Interviewer: The target is a putative restriction endonuclease domain-containing protein from Spirosoma: MEAVAVAEQAVEEVVRSQYELERGKPVPSKNHSRLQQRIGVELAIHYGDQYDTYSELSLEAPNPSMVPDLCLFPVEPSNWREDEVRVSAVPLTVIEIVSPSQTDTELTEKSKAYFAAGVKSYWLVQPVLRTVFVLLPNGDELVFHNDMLTDPTNGVSIDLKKVFR

The starting minibinder is: QKKIKKSLAEVFMEQVDILKEYVEVNSEDIQDLYDLLRRIRRKSKKSGVSSEEYKKYVRKFRKLIFRIARENEDKDQ

Co-folded model of the target and the binder:
């Protein structure tokens, strides 16, 4: 019995470690994917003239392995002839949808790294609680549930009732 | 112009109600959440919650929630 449990744990650690090393985050679940899509749609529909929203964009800063679920940049003209696999520019806002396997310490350390690189706000979307925590570089933290989320750094407002429906 | 429409206690109470509906939470974790809520409500009534206190309460709540979510994942191991 103990040998079986150890073997199962070891297999799971290997699989998650490979994905996590490559992308710096856990494998997305159905609800993770749902929220990523719905948040991205709200941003694109209501703020697409001000911001470009990216899904799964690889960033060079703060770390090469960082691939946030969503991030926000100032809108700019597209360049379809030249592509960037890893972007050196720093986003205004990073949005991450939390997996139950992630600890508060892991996410707090990620937020500090993003803030040191120049990110202005960092969203932690907690699916289980239908809640978003907005962390700011000055140490302020905001919490939003079943209401309009408003990010003071970029002026974005999202109706969380639509997102978590 | 504050960016928060609901009181912190109202937001956290809604979270506790959600947790009780569809996540198995042991009685100690639920008690810790209610204890935190009671502290927030008392402070809000007496003197209001300062910016520094607000940050502390959000962090404490977030830590409890992450612990509860992790405990529910680990029960399958």
């Amino acid at each position: 019995m103990e040998a079986v449990a150890v073997a199962e744990q070891a297999v799971e650690e290997v699989v998650r470690s490979q994905y996590e090393l490559e992308r710096g985050k856990p494998v997305p679940s159905k609800n993770h994917s749902r929220l990523q899509q719905r948040i991205g749609v709200e941003l694109a529909i209501h703020y697409g003239d001000q911001y470009d929203t990216y899904s799964e964009l690889s960033l060079e800063a703060p770390n090469p392995s960082m691939v946030p679920d969503l991030c926000l940049f100032p809108v700019e003209p597209s360049n379809w002839r030249e592509d960037e696999v890893r972007v050196s520019a720093v986003p205004l806002t990073v949005i991450e949808i939390v997996s139950p396997s992630q600890t508060d310490t892991e996410l707090t350390e990620k937020s500090k790294a993003y803030f040191a690189a120049g990110v202005k706000s960092y969203w932690l979307v907690q699916p289980v609680l239908r809640t978003v925590f907005v962390l700011l570089p000055n140490g302020d933290e905001l919490v939003f549930h079943n209401d309009m989320l408003t990010d003071p750094t970029n002026g974005v407002s999202i109706d969380l009732k639509k997102v978590f429906r | 112009q504050k960016k928060i429409k609901k009181s912190l206690a109202e937001v956290f109470m809604e979270q506790v109600d959600i947790l009780k509906e569809y996540v198995e939470v042991n009685s100690e974790d639920i008690q810790d959440l209610y204890d935190l809520l009671r502290r927030i409500r008392r402070k809000s009534k007496k003197s209001g919650v300062s910016s520094e206190e607000y940050k502390k309460y959000v962090r404490k709540f977030r830590k409890l929630i992450f612990r509860i979510a992790r405990e529910n994942e680990d029960k399958d191991q």

Designer: Every structure and binding outcome here is computed rather than measured.

Interviewer: The starting design has no reliable pose, so its residues have no known partners. If E14T+S51R were made, in its first and third helices, would binding suffer?

Designer: No, it is predicted to hold about steady. Binder Thr14 grazes the target's His145, and Arg51 forms a salt bridge with its Asp140. That charge pairing is apparently not enough, and the baseline stays.

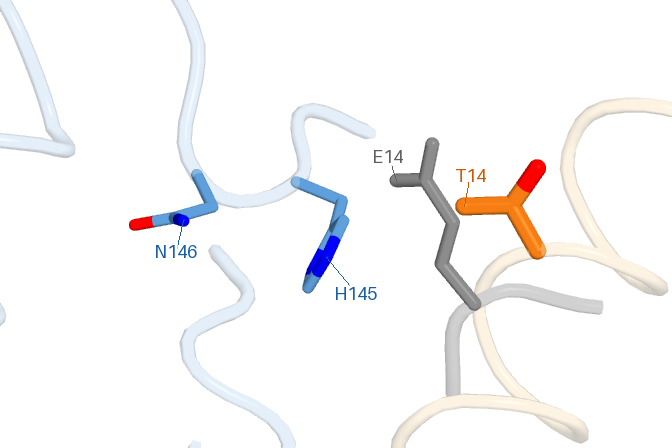
E14T near target His145 and Asn146, with the old side chain gray, the new one orange and target residues blue. Here and below, any dashes link polar atoms that lie close in one sampled model; the text counts only contacts that most of the models share.

Interviewer: Binder Phe66, in the third helix, likewise has no assigned contacts. Does F66S enhance binding?

Designer: No, predicted binding falls, so Phe66 stays. There is still no reliable pose to explain why, though serine offers far less hydrophobic surface to bury.

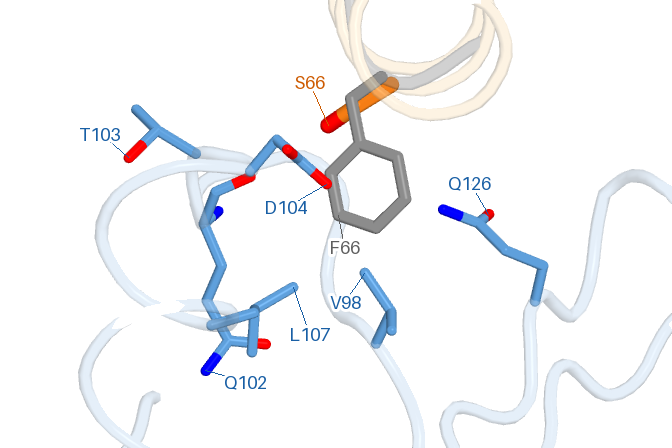
F66S with target Val98, Asp104, Leu107 and Gln126.

Interviewer: What about E73W, at a binder loop position with no known partner? Worth it?

Designer: Probably, yes. A large gain is predicted, and this becomes the baseline. Trp73 rests against the target's Pro100. Aromatic rings stack well on proline, which may supply an anchor that glutamate cannot.

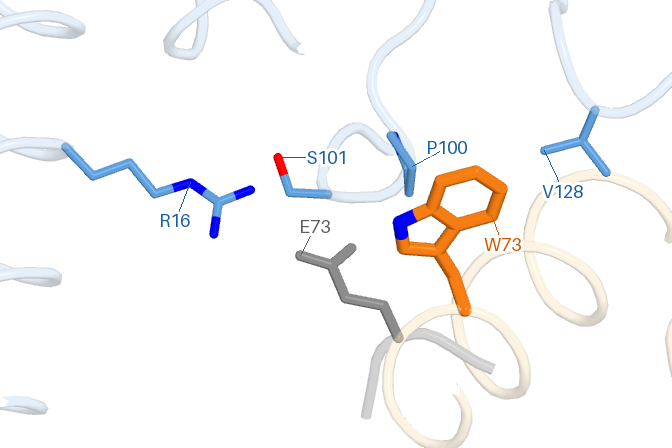
E73W with target Arg16, Pro100, Ser101 and Val128.

Interviewer: Binder Lys3 now brushes target Asp147, Arg59 brushes Asp104, Gly139 and Glu141, and Arg70 lies along Pro100, Ser101 and Thr103. Can you tell me whether K3R+R59Q+R70I improves affinity?

Designer: No, predicted affinity drops sharply, and the baseline stands. Arg3 has no stable contact, Gln59 only grazes the target, and Ile70 keeps just Pro100. Binder Glu14 also loses its hydrogen bond to target His145. Isoleucine may suit that partly polar loop poorly, but no replacement can be singled out.

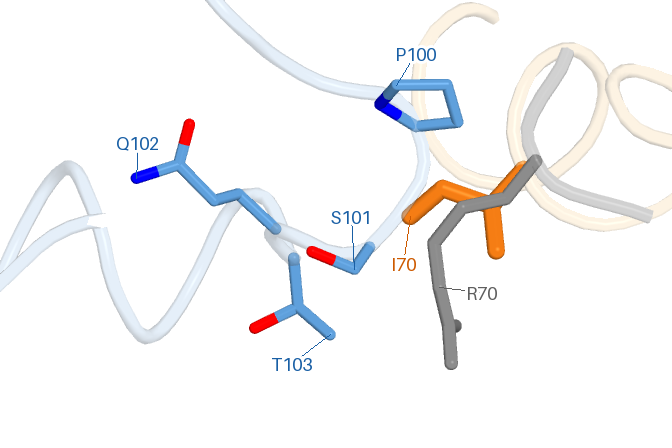
R70I beside the target loop from Pro100 to Thr103.

Interviewer: Binder Lys6 skims target His145, Phe66 sits against Val98, Asp104, Gln126 and Phe133, and Arg70 lines the Pro100 loop. Would K6I+F66S+R70A hurt binding?

Designer: Yes, badly in the prediction, and no reliable pose remains. Shrinking two interface side chains probably removes too much packing. That fits the earlier F66S result, though the replacements aren't separated here. None is kept.

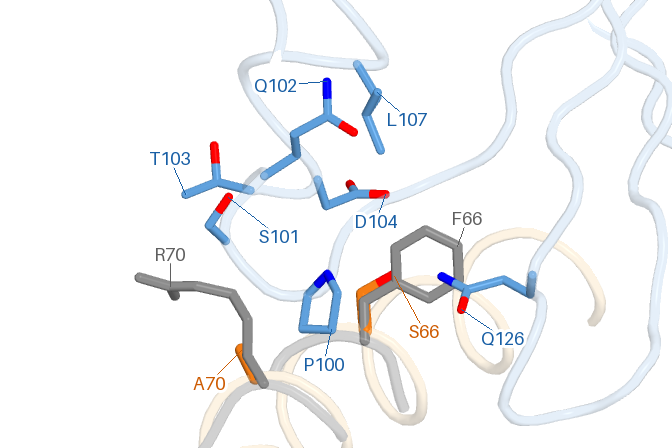
F66S and R70A with target Pro100, Thr103, Asp104, Leu107 and Gln126.

Interviewer: Does R70H alone enhance binding, given the binder arginine's contacts with target Pro100, Ser101 and Thr103?

Designer: No, modelled binding is reduced, so it is set aside. His70 hydrogen bonds to the Pro100 backbone and still meets Ser101 and Thr103. Contacts appear elsewhere too, but binder Leu8, Phe12 and Gln15 lose their packing on target Val143, Phe133 and Leu129. Those hydrophobic losses may outweigh the gains.

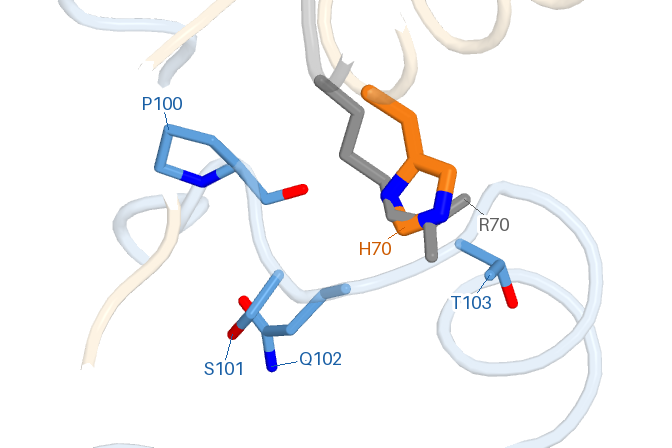
R70H with target Pro100, Ser101, Gln102 and Thr103.

Interviewer: I'm thinking about E14A+K55R+R59Q. Binder Glu14 hydrogen bonds to target His145, Lys55 to the Asn138 backbone while lying on Gly139 and Asp140, and Arg59 has only glancing contacts. Worth it?

Designer: Probably not; a steep fall is predicted, and the baseline stays. Arg55 gains a salt bridge to Asp140, and Gln59 bonds to the Gly139 backbone. But Ala14 cannot keep the His145 bond, and binder Leu8 and Phe12 lose hydrophobic packing. The new polar contacts seem not to compensate.

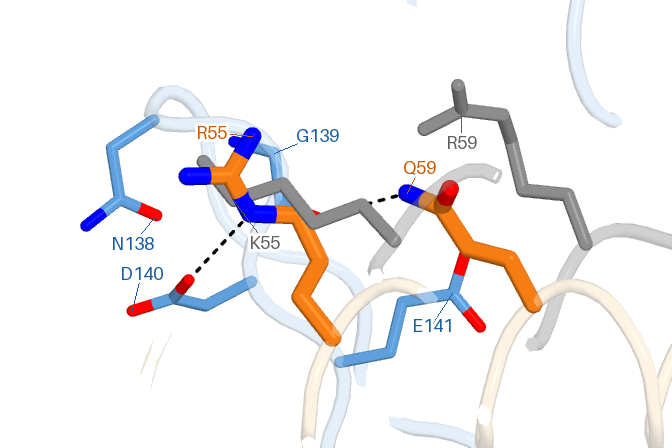
K55R and R59Q beside target Asn138, Gly139, Asp140 and Glu141.

Interviewer: Binder Tyr22, in the first helix, leans on target Val128, and Arg70 on the Pro100 loop. Does Y22Q+R70H improve affinity?

Designer: Yes, predicted affinity improves, and both enter the baseline. Gln22 has no stable contact, while His70 bonds to the Pro100 backbone. The pose shifts: first-helix packing is lost, and the second helix brings Ile30 and Gln31 onto target His145 and Tyr34 onto Val143. Since R70H alone does worse, Y22Q makes the difference in this pairing, perhaps by letting the binder reseat.

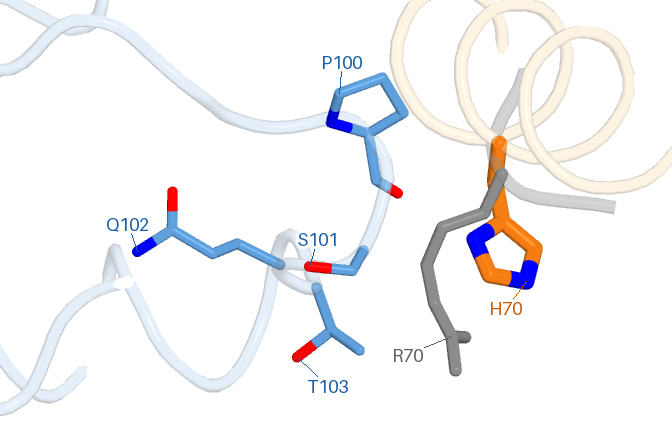
R70H with the target's Pro100 to Thr103 segment.

Interviewer: Binder Ile30 now rests on target His145, and Lys63 forms a salt bridge with Asp104. Would binding suffer with I30F+K63A?

Designer: Yes, it is expected to weaken, so neither is kept. Phe30 finds no lasting contact, Ala63 merely brushes Asp104, and binder Gln31 leaves His145. Losing either the charge pair or the second helix's fit could be responsible.

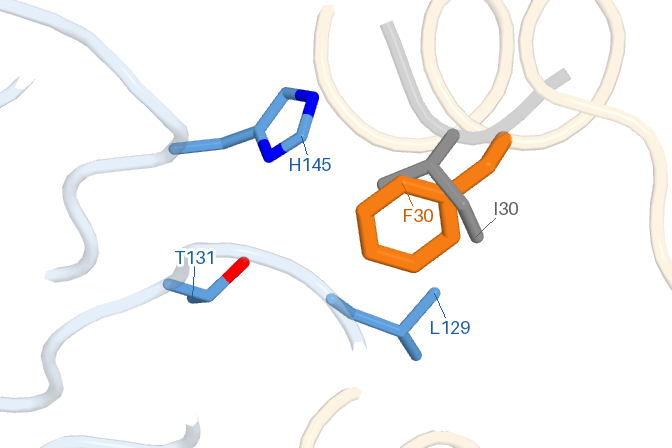
I30F with target Leu129, Thr131 and His145.

Interviewer: Binder Leu37, in the second helix, only grazes target Val143. Does L37W enhance binding?

Designer: No, the model shows a large reduction, and Leu37 stays. Trp37 makes no stable target contact. The pose shifts, trading second-helix contacts for first-helix ones, so the bulky ring may be incompatible with the baseline's arrangement.

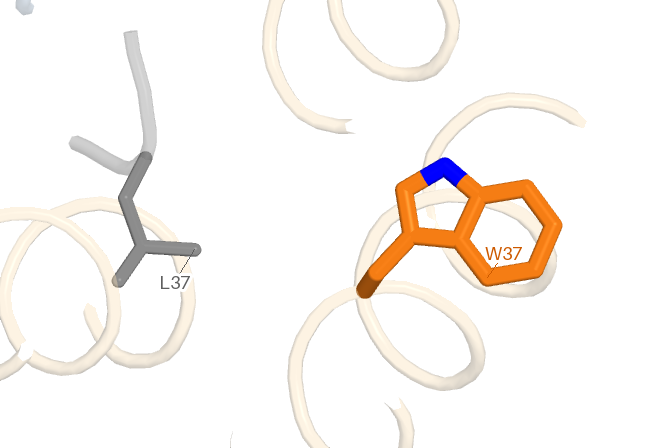
L37W, with the old binder laid onto the new pose and no target residue close enough to draw.

Interviewer: Binder Gln31 lies against target His145. Is Q31H worth making?

Designer: Not for binding; little change is expected, and the baseline stays. His31 touches His145 only lightly, which suggests that close packing here contributes little.

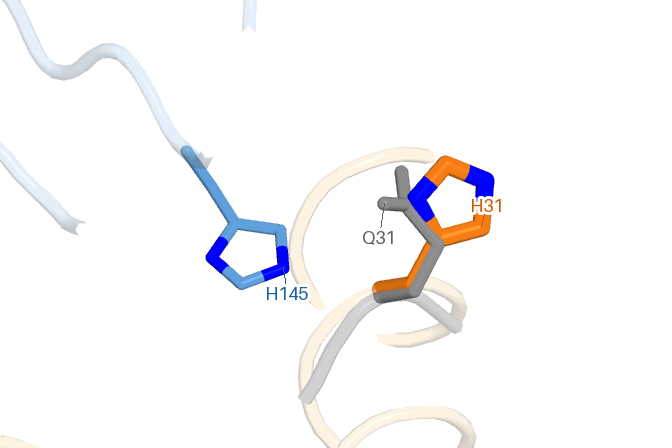
Q31H beside target His145.

Interviewer: Binder Arg62, in the third helix, lies on target Phe133 and forms salt bridges with Asp104 and Glu141. Can you say whether R62F improves affinity?

Designer: No, computed affinity drops steeply and the pose becomes unreliable, so Arg62 stays. Arginine can pack against an aromatic ring while pairing with the acids around it. Phenylalanine could do only the packing, probably leaving those acids without a partner.

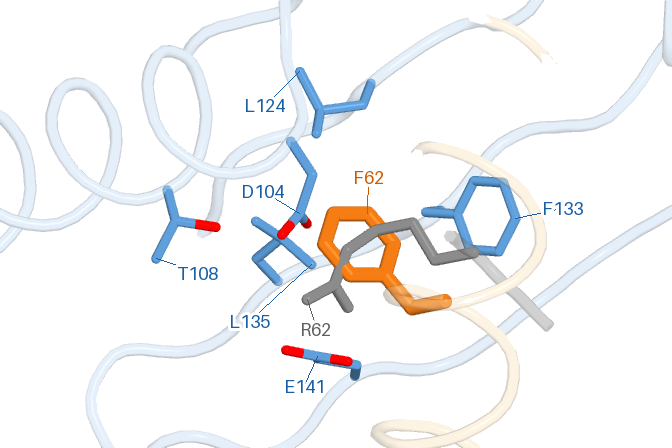
R62F with target Asp104, Phe133, Leu135 and Glu141.

Interviewer: Binder Arg38 has a salt bridge to target Asp147, and Ile65 touches Gln126, Leu129 and Phe133. If R38E+I65L were made, would binding suffer?

Designer: No, it is predicted to stay about level, leaving the baseline unchanged. Glu38 loses the bridge and skims Val143, Leu65 meets Leu129, Thr131 and Phe133, and binder Gln31 gains a hydrogen bond to target Asn146. The bridge looks dispensable and leucine tolerated, although opposing effects could cancel.

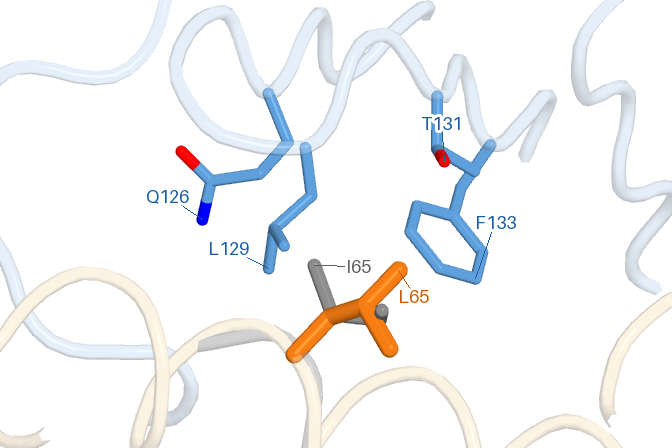
I65L with target Gln126, Leu129, Thr131 and Phe133.

Interviewer: Binder Lys55 pairs with target Asp140, Lys63 with Asp104, and Ala69 nestles against Gln126 and Val128. Does K55I+K63R+A69K enhance binding?

Designer: No, predicted binding is much weaker, with no reliable pose, and all are dropped. Isoleucine cannot pair with Asp140, and Lys69 would put a charge beside Val128. Either might matter, and Arg63 can't be judged separately.

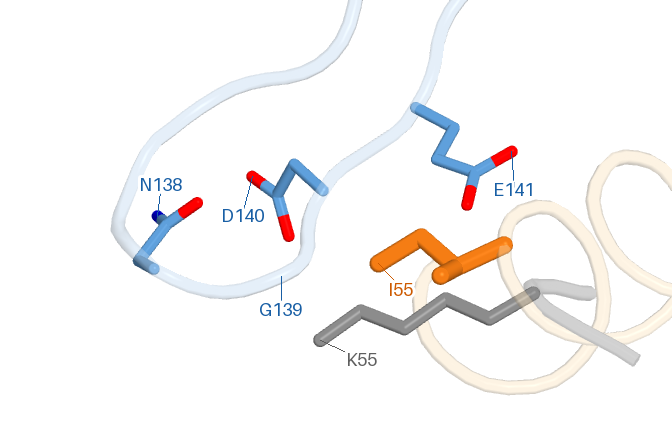
K55I with target Asn138, Gly139, Asp140 and Glu141.

Interviewer: How about R41V+K55E+V58T? Binder Arg41 brushes target Leu142, Lys55 pairs with Asp140, and Val58 rests on Glu141.

Designer: Probably not worth it; a large loss is predicted, again without a dependable pose. Glu55 would face the acidic Asp140 and Glu141, so repulsion is plausible, but the other replacements may contribute. The baseline stands.

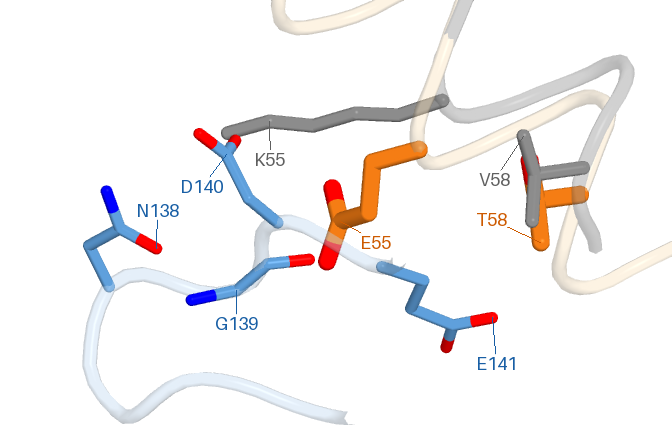
K55E and V58T beside target Gly139, Asp140 and Glu141.

Interviewer: Binder Phe66 currently sits among target Val98, Thr103, Asp104 and Leu107. Would F66H improve affinity?

Designer: No, modelled affinity falls sharply, so Phe66 stays. His66 hydrogen bonds to Gln126 but leaves Val98 and Leu107, and the pose shifts, costing second-helix contacts. Together with the serine result, this suggests the pocket prefers a large nonpolar side chain.

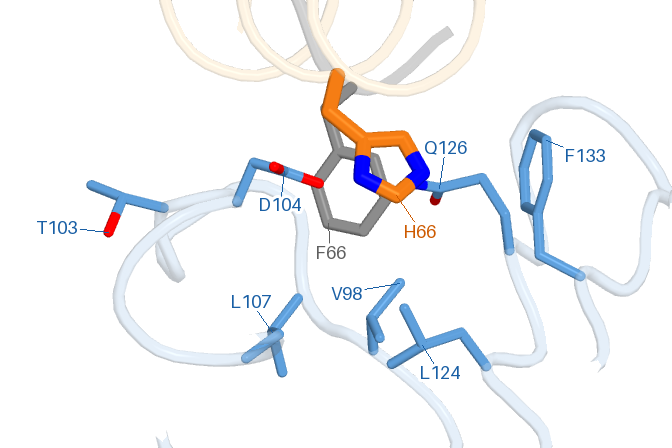
F66H with target Val98, Asp104, Leu107, Gln126 and Phe133.

Interviewer: Binder Ile18, in the first helix, has no stable contact, Lys55 pairs with target Asp140, and Ala69 touches Gln126 and Val128. Would I18L+K55N+A69I hurt binding?

Designer: No, binding is actually predicted to improve, and this candidate becomes the baseline. Leu18 reaches target Leu129 and Arg130. Asn55 hydrogen bonds to Asp140 and the Glu141 backbone, and Ile69 extends its position's contacts to Pro100 and Leu129. The pose shifts, with the first helix replacing the second at Val143 and His145. Fuller hydrophobic packing with polar contacts preserved could explain the gain, though no replacement earns sole credit.

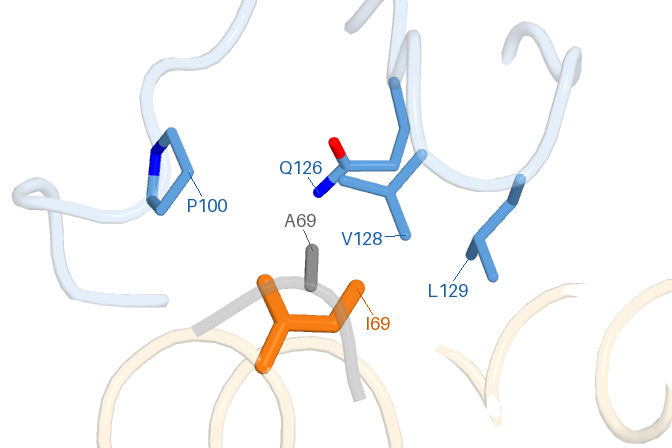
A69I with target Pro100, Gln126, Val128 and Leu129.

Interviewer: Which design is best overall?

Designer: That one, carrying I18L+Y22Q+K55N+A69I+R70H+E73W. It has a confidently modelled interface and is predicted to bind far better than the start: QKKIKKSLAEVFMEQVDLLKEQVEVNSEDIQDLYDLLRRIRRKSKKSGVSSEEYNKYVRKFRKLIFRIIHENWDKDQ

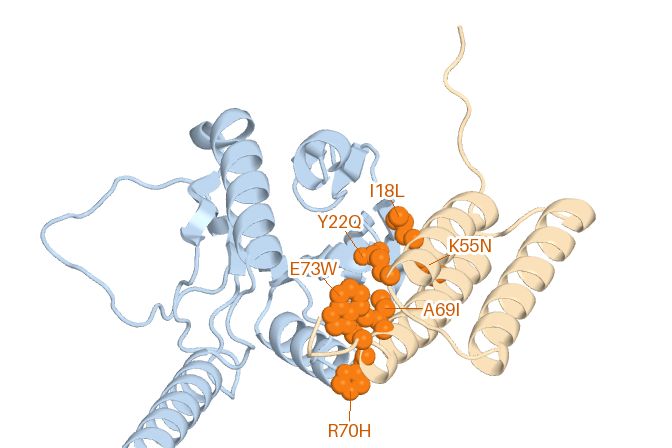
The final complex, with the target pale blue, the binder pale orange and side chains that differ from the start as orange spheres.

Interviewer: What does this target want from a binder?

Designer: The predictions favor a hydrophobic third helix face with polar partners alongside. Binder Phe66 fills the pocket of target Val98, Leu107, Leu124 and Phe133, with Val58, Phe61, Ile65 and Ile69 extending the nonpolar surface. Trp73 covers target Pro100 and Val128, and brings the clearest gain from a single replacement.

They also favor positive charge at binder Arg62, between target Asp104 and Glu141, probably supported by Lys63. Position 55 seems to need a hydrogen bond donor near Asp140, but not necessarily a charge. His70 bonds to the target's Pro100 backbone, though it is favored only alongside Gln22, which finally bonds to the Val128 backbone. On the first helix, Val11 and Leu18 pack against target Val143 and Leu129, while Glu14 and Gln15 hydrogen bond to His145 and Thr131.

The predictions argue against serine or histidine at binder position 66, phenylalanine at 62 and tryptophan at 37, and less certainly against acidic or nonpolar residues at 55. A new hydrogen bond or salt bridge seldom seems to pay when hydrophobic packing is lost with it.